# A minibinder at the helix and strand of a nucleotidyltransferase domain

The target was a nucleotidyltransferase domain-containing protein from an Armatimonadota bacterium.

Target sequence: MCDETLQRAKRIITEEVEKAGCRVVKVILFGSRARGDARADSDWDFLVVVDHDIPPAVRREILGETSVHLVRHGIVADILIHSLSVMAAHQDDVGHIAYYALKEGAEV

Starting minibinder: SRRRELYLRLLKEAYKLIDAVREERYYGGANPEALKELKEDIEKEVEKVGDERAFEQFKKIASASPEDIFDAVFELFSIAVELIKEDQ

Co-folded model of the target and the binder:
């Protein structure tokens, strides 16, 4: 599989999160791109796991800046940022995206 | 182009709204004042863009549920990507 777009998206996401002073623990690809049934025009679904909780206002700025940088490279992605503690609290909660991403996603 | 940059600014605000709409679902917090402010900011950016497609998407964004909000914003991302390709 050609993963140039995936690695570019991962780099942009990681750089923006770390520029804000946060540490990325892992990036999980999920949704149609992880399942292998995506179309060429499908969006990307990423869950970014960080080591500590990020204040909501800071999280929103990171997401806004990251989305603009991705779009400048032609990448449309739905990005969620959760701390390790949020992941641990919700990993068995079938109504939470952490459950879905851990069950069907792939660490990239 | 100026139109591309206006769309990119709109997208930045729209993505902030996606996160704010999801706040209750994923973090257990509700912040109705932040939601109101972000919707007002997006409306101002849509007016600056002045594009029929942006106005139509704002209507969907303003009424979107947490489950639908990314899809409601998705067309704005698609438009911005189109504008980037046209300028290349």
């Amino acid at each position: 599989m050609c993963d140039e777009t995936l690695q570019r998206a991962k780099r942009i996401i990681t750089e923006e999160v770390e520029k804000a002073g946060c540490r990325v623990v892992k990036v999980i690809l999920f949704g149609s791109r992880a399942r292998g049934d995506a179309r060429a025009d499908s969006d990307w679904d990423f869950l970014v796991v960080v080591d500590h909780d990020i204040p909501p206002a800071v999280r929103r700025e990171i997401l806004g800046e990251t989305s603009v940088h991705l779009v400048r490279h032609g990448i449309v992605a739905d990005i969620l940022i959760h701390s390790l503690s949020v992941m641990a609290a919700h990993q068995d909660d079938v109504g939470h995206i952490a459950y879905y991403a851990l069950k069907e996603g792939a660490e990239v | 182009s100026r139109r591309r940059e206006l769309y990119l600014r709109l997208l930045k605000e729209a993505y902030k709204l996606i996160d704010a709409v999801r706040e209750e679902r994923y973090y257990g917090g509700a912040n109705p004042e932040a939601l109101k402010e972000l919707k007002e900011d997006i409306e101002k950016e849509v007016e600056k863009v002045g594009d029929e497609r942006a106005f139509e998407q704002f209507k969907k964004i303003a009424s979107a549920s947490p489950e639908d909000i990314f899809d409601a914003v998705f067309e704005l991302f698609s438009i911005a990507v189109e504008l980037i390709k046209e300028d290349q």

All structures and effects on binding described here were computed rather than measured.

## The surface around target Ser67

In the first round, the binder carrying Y15D was predicted to interact far more weakly than the starting design. Tyr15, on binder helix 1, had rested against target Leu63 and Ser67 and hydrogen-bonded to the backbone of Ala77 and Ile79. The variant could not be placed reliably, but a short, charged aspartate probably could not span that gap. The starting sequence remained the working design.

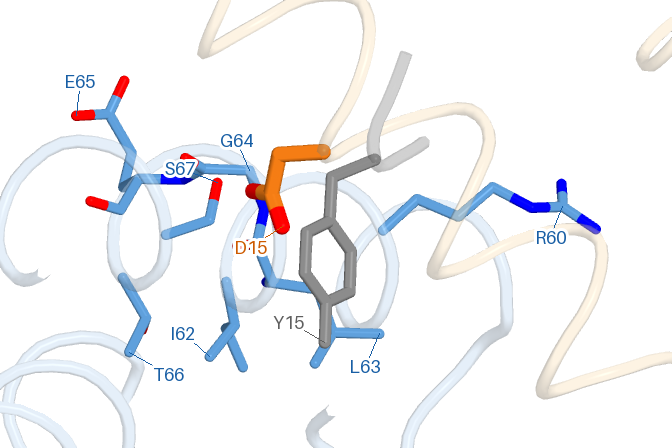
Y15D laid onto the earlier pose, with the old side chain gray, the new one orange and target residues, including Leu63, Gly64 and Ser67, blue. Dashes in these pictures mark polar contacts in a single prediction; only those that persist from model to model count as bonds in the text.

Checked computationally in round two, Y15E looked like a large downgrade and was dropped. Again no dependable binding geometry emerged. In these surroundings, which included the binder's own Asp19 one turn away, a longer acid apparently could not replace the tyrosine either.

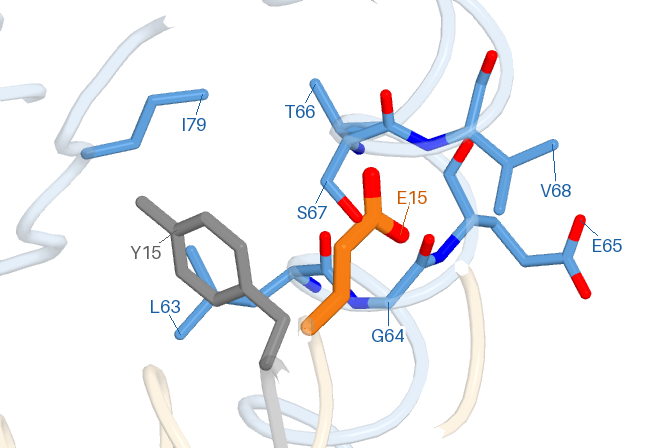
Y15E laid onto the earlier pose, near target Leu63, Ser67 and Ile79.

Should F77Y be made, round three predicted, recognition would continue essentially unaltered. On binder helix 4, Tyr77 kept the phenylalanine's contacts with target Ser67 and Val76, reached Val71 and hydrogen-bonded to Ser67. Binder Tyr26 and Tyr27 meanwhile lost some contacts, perhaps offsetting the gain. Phe77 stayed.

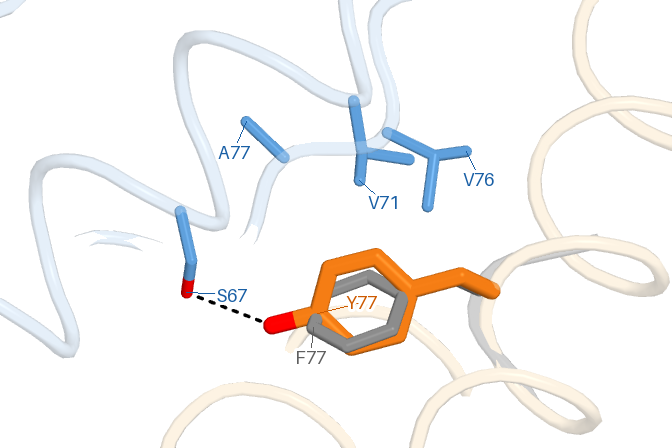
F77Y beside target Ser67, Val71 and Val76.

## The target's carboxylates at Glu61 and Asp78

Round four considered K16Y, which lowered the predicted affinity. Lys16, on binder helix 1, had lain against target Arg60 and formed a salt bridge with Glu61. Tyrosine still touched Arg60 but offered Glu61 only a hydrogen bond, and the bridge from binder Glu5 to target Arg72 also disappeared. A neutral donor seemed a poor substitute for the charge, and lysine was retained.

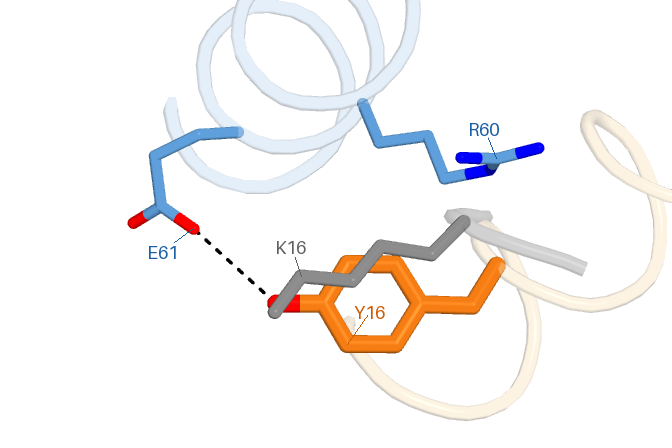
K16Y beside target Arg60 and Glu61.

Carrying R22Q in round five, the binder formed a far weaker modelled interaction, and the mutation was discarded. Arg22, further along helix 1, had paired with target Asp78, whereas glutamine lay against Leu80. Binder Tyr26 also lost its backbone hydrogen bond to target His96. Removing a positive charge may have been costly in this particular sequence, though the contacts alone did not explain so large a fall.

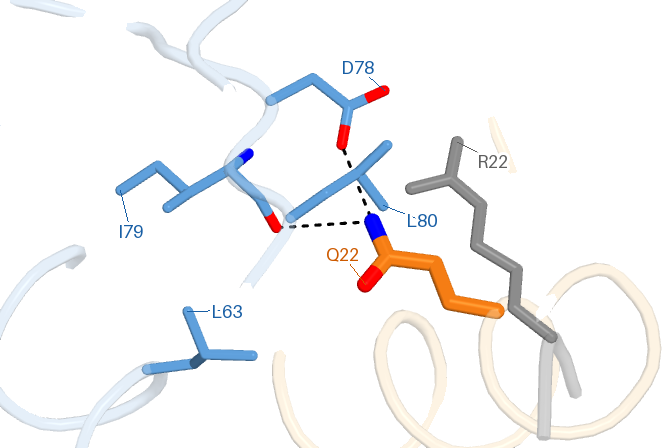
R22Q near target Asp78, Ile79 and Leu80.

In the calculations of round six, F70K looked like a wash. Phe70, on binder helix 4, had touched target Asp43, Ala77 and Asp78, and lysine exchanged those contacts for a salt bridge to Asp78. A cation was chemically suited to this acidic patch, but the new pairing apparently only balanced what was lost. The working design kept Phe70.

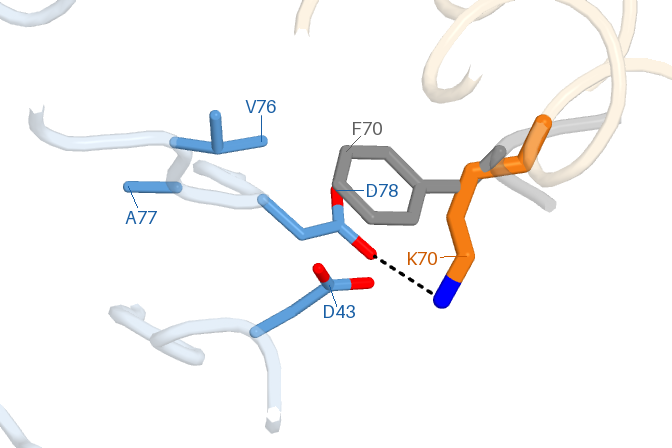
F70K near target Asp43, Ala77 and Asp78.

## Target Arg60 and the neighbouring strand

With D19Q, in round seven, recognition of the target was predicted to improve. Asp19, on binder helix 1, had formed salt bridges with target Arg59 and Arg60. Glutamine gave up those bridges, stayed against Arg60 and Leu63, and reached the backbone of Ile79 with a hydrogen bond. A neutral amide is easier to bury beside a leucine than a carboxylate is, and it can donate hydrogen bonds, either of which may have helped. Although binder Tyr26 and Tyr27 shed some contacts, D19Q entered the working design.

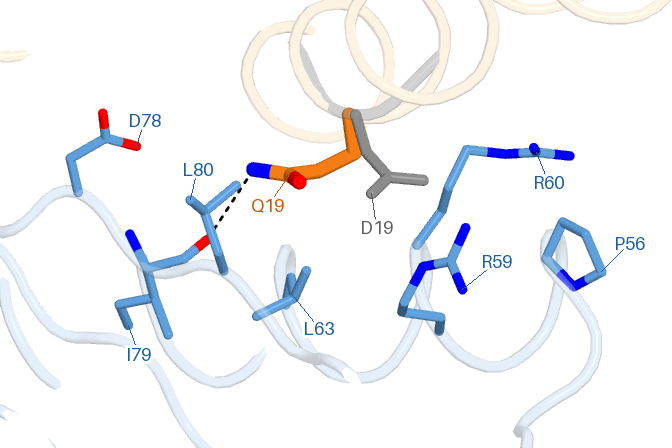
D19Q among target Arg59, Arg60, Leu63 and Ile79.

Round eight considered F74Y, which left the computed affinity about level with that of the new working design. Phe74, on binder helix 4, now leaned on target Asp78, while tyrosine settled against Val76 instead. The added hydroxyl found no hydrogen-bonding partner on the target, and the mutation was not kept.

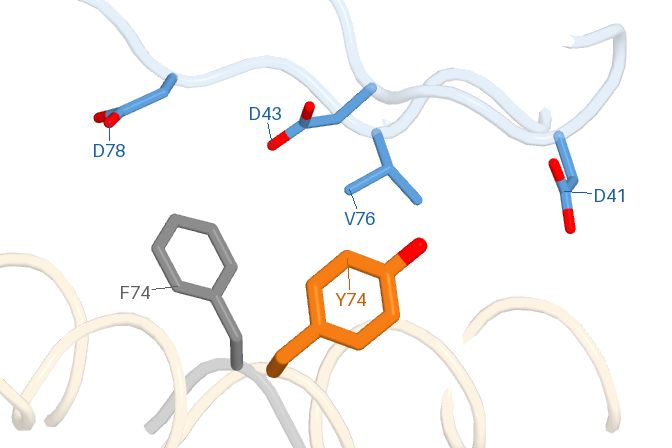
F74Y near target Asp43, Val76 and Asp78.

Carrying K16Y alongside Gln19 in round nine, the binder was predicted to interact far more weakly than the working design. Binder Lys16 had still been touching target Arg60 and pairing with Glu61. The variant had no trustworthy placement to inspect, but the result again suggested that the charge mattered, and Lys16 stayed.

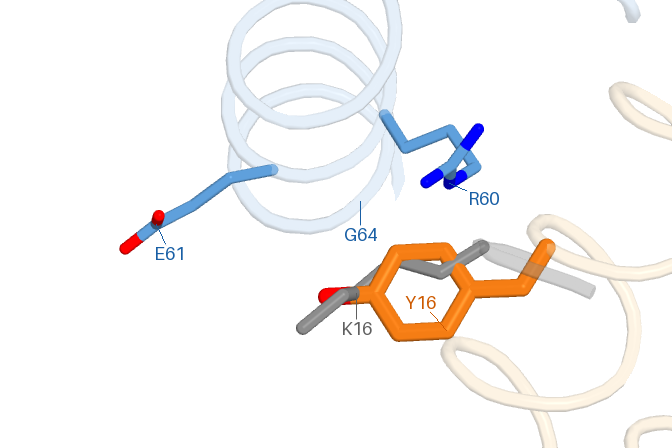
K16Y with target Arg60, Glu61 and Gly64.

Modelled in round ten, A34I appeared to make little difference and was set aside. Ala34, on binder helix 2, only grazed target Arg60, and the larger isoleucine did no more. The position probably lay too far out for extra hydrophobic bulk to count.

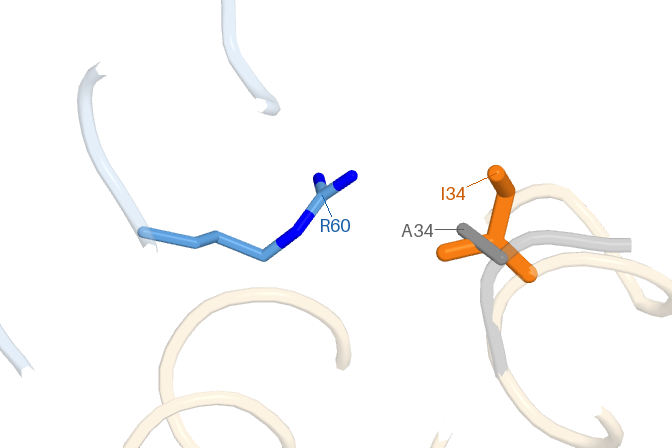
A34I near target Arg60.

## Between the target's helix and strand

Should Y15F be made, round eleven predicted, recognition would deteriorate. In the working design, binder Tyr15 touched target Leu63 and Ser67 and hydrogen-bonded to Asp78 and the backbone of Ile79. Phenylalanine, lacking the hydroxyl, kept only the Ser67 contact. A ring without a polar anchor seemed insufficient here, and the mutation was rejected.

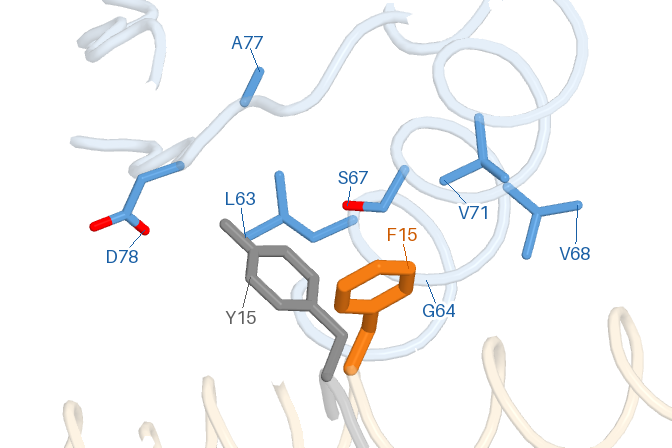
Y15F among target Leu63, Ser67 and Asp78.

Round twelve considered Y15E in the presence of Gln19, and the predicted affinity rose. Binder Glu15 gave up the tyrosine's bonds to the strand and lay along the target helix at Leu63, Gly64 and Ser67, hydrogen-bonding to Ser67. It joined the working design.

The same mutation had fared very badly in round two, and the only difference between those two variants was D19Q. Plausibly, removing the neighbouring negative charge made room for a new one, or Gln19's bond to the target's Ile79 backbone made the tyrosine's dispensable. The rounds did not separate these explanations.

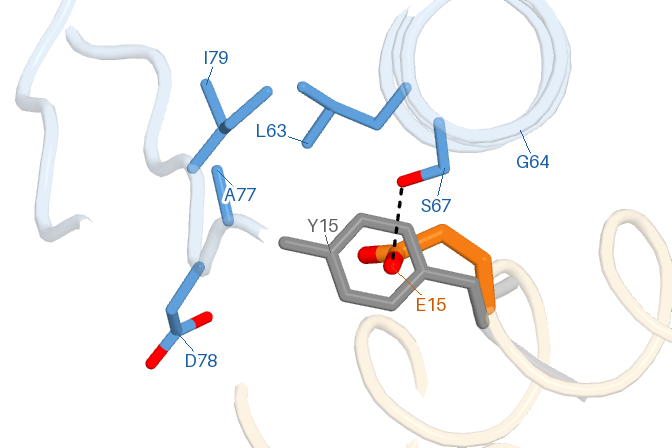
Y15E among target Leu63, Gly64, Ser67 and Ile79.

## Along binder helix 1

Carrying Y26A in round thirteen, the binder formed a modelled interaction that roughly matched that of the working design. Binder Tyr26 had originally touched target Leu80, His82, His96 and Ile97, but by now merely brushed Gly95. Alanine made no lasting contact, and binder Tyr27 lost its hold on target His82 at little apparent cost. Tyr26 was left in place.

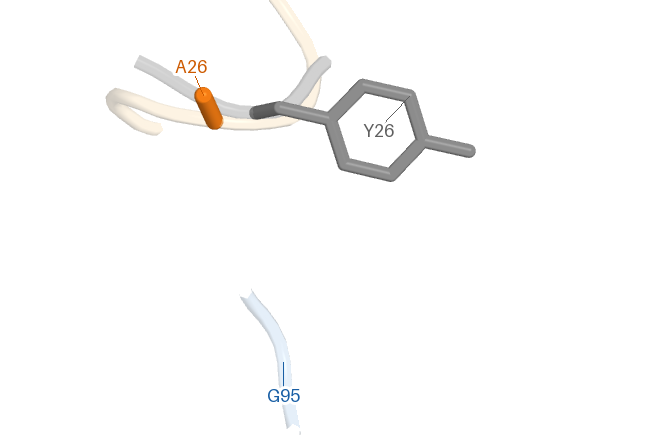
Y26A near target Gly95.

Checked computationally in round fourteen, R22E looked like an even trade and was not adopted. It replaced binder Arg22's salt bridge to target Asp78 with a close approach of like charges. New contacts may have compensated, as binder Gln19 hydrogen-bonded to target Arg59 and binder Tyr26 met target Ile97. Set against round five, this suggested that arginine mattered less once Glu15 and Gln19 were present.

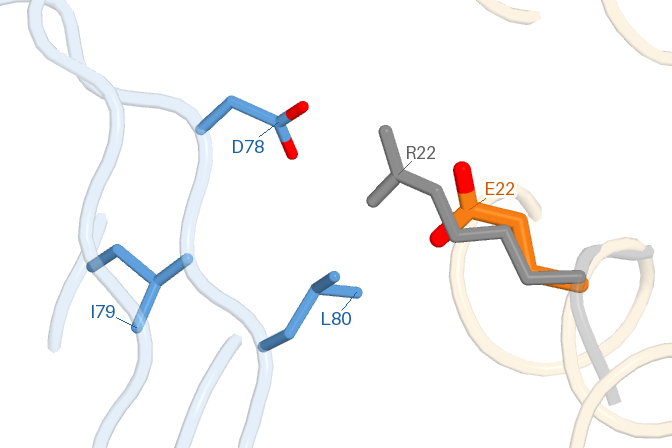
R22E beside target Asp78, Ile79 and Leu80.

With K16D, in round fifteen, recognition was predicted to deteriorate sharply. Binder Lys16 had bridged to target Glu61 while resting on Arg60, and the aspartate variant yielded no credible arrangement of the complex. The likely cause was the loss of that charge pair, as with tyrosine, perhaps compounded by repulsion from Glu61. Lysine remained.

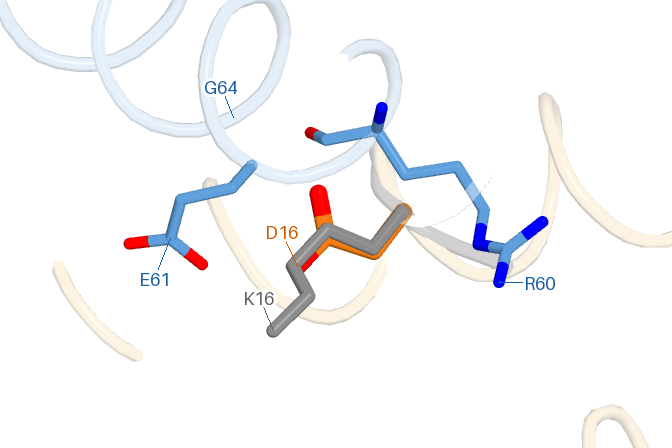
K16D laid onto the earlier pose, near target Arg60, Glu61 and Gly64.

Round sixteen considered R22H, which neither raised nor lowered the expected affinity appreciably. Binder His22 preserved the contact with target Leu80 and engaged Asp78 through a hydrogen bond in place of the salt bridge. Binder Tyr26 and Tyr27 gained contacts, while binder Leu8 parted from target Val68. With no net benefit, Arg22 was kept.

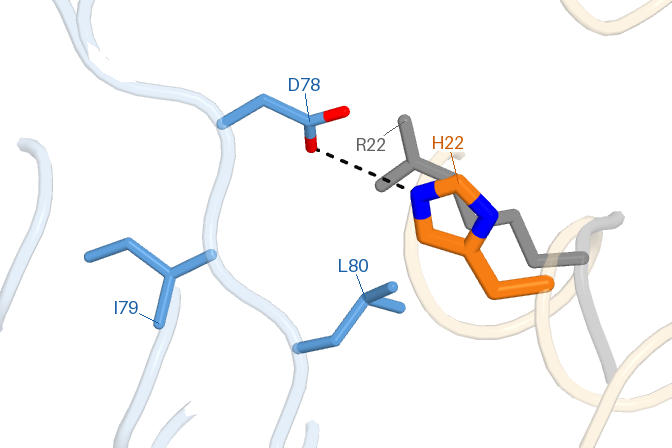
R22H beside target Asp78, Ile79 and Leu80.

## The interface as a whole

The best design carried D19Q and Y15E. It was predicted to bind far better than the starting design, and its interface was modelled with confidence.

Final sequence: SRRRELYLRLLKEAEKLIQAVREERYYGGANPEALKELKEDIEKEVEKVGDERAFEQFKKIASASPEDIFDAVFELFSIAVELIKEDQ

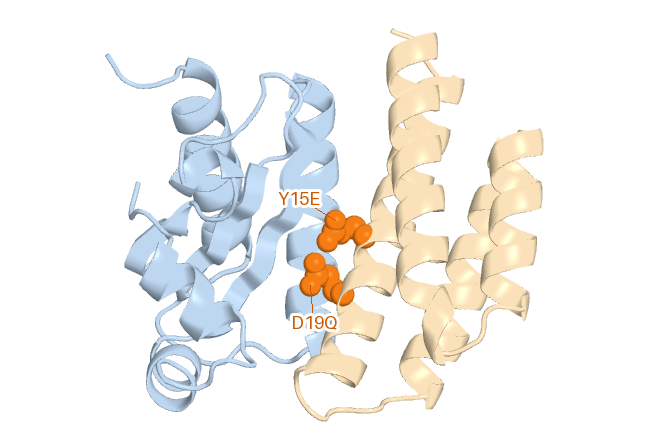
The final complex, with the target pale blue, the binder pale orange and the changed side chains, Glu15 and Gln19, as orange spheres.

The predictions favored an interface carried mainly by binder helix 1. At position 19 they preferred a neutral amide that could reach the target's Ile79 backbone and, with that in place, a glutamate at position 15 bonded to target Ser67. At position 16 they consistently favored lysine opposite target Glu61. Position 22 preferred arginine to glutamine in the starting sequence, but later tolerated glutamate or histidine.

Around these positions, binder Glu5, Lys12 and Glu23 formed salt bridges, while binder Leu8, Leu11, Val81 and Ile84 covered target Val68, Val71 and Val76, although none was tested by mutation. The substitutions tried at binder positions 26, 34, 70, 74 and 77 made little predicted difference.

The predictions disfavored tyrosine or aspartate at position 16, phenylalanine at position 15, and either acid at position 15 while Asp19 remained. They favored choosing the side chains at positions 15 and 19 as a pair.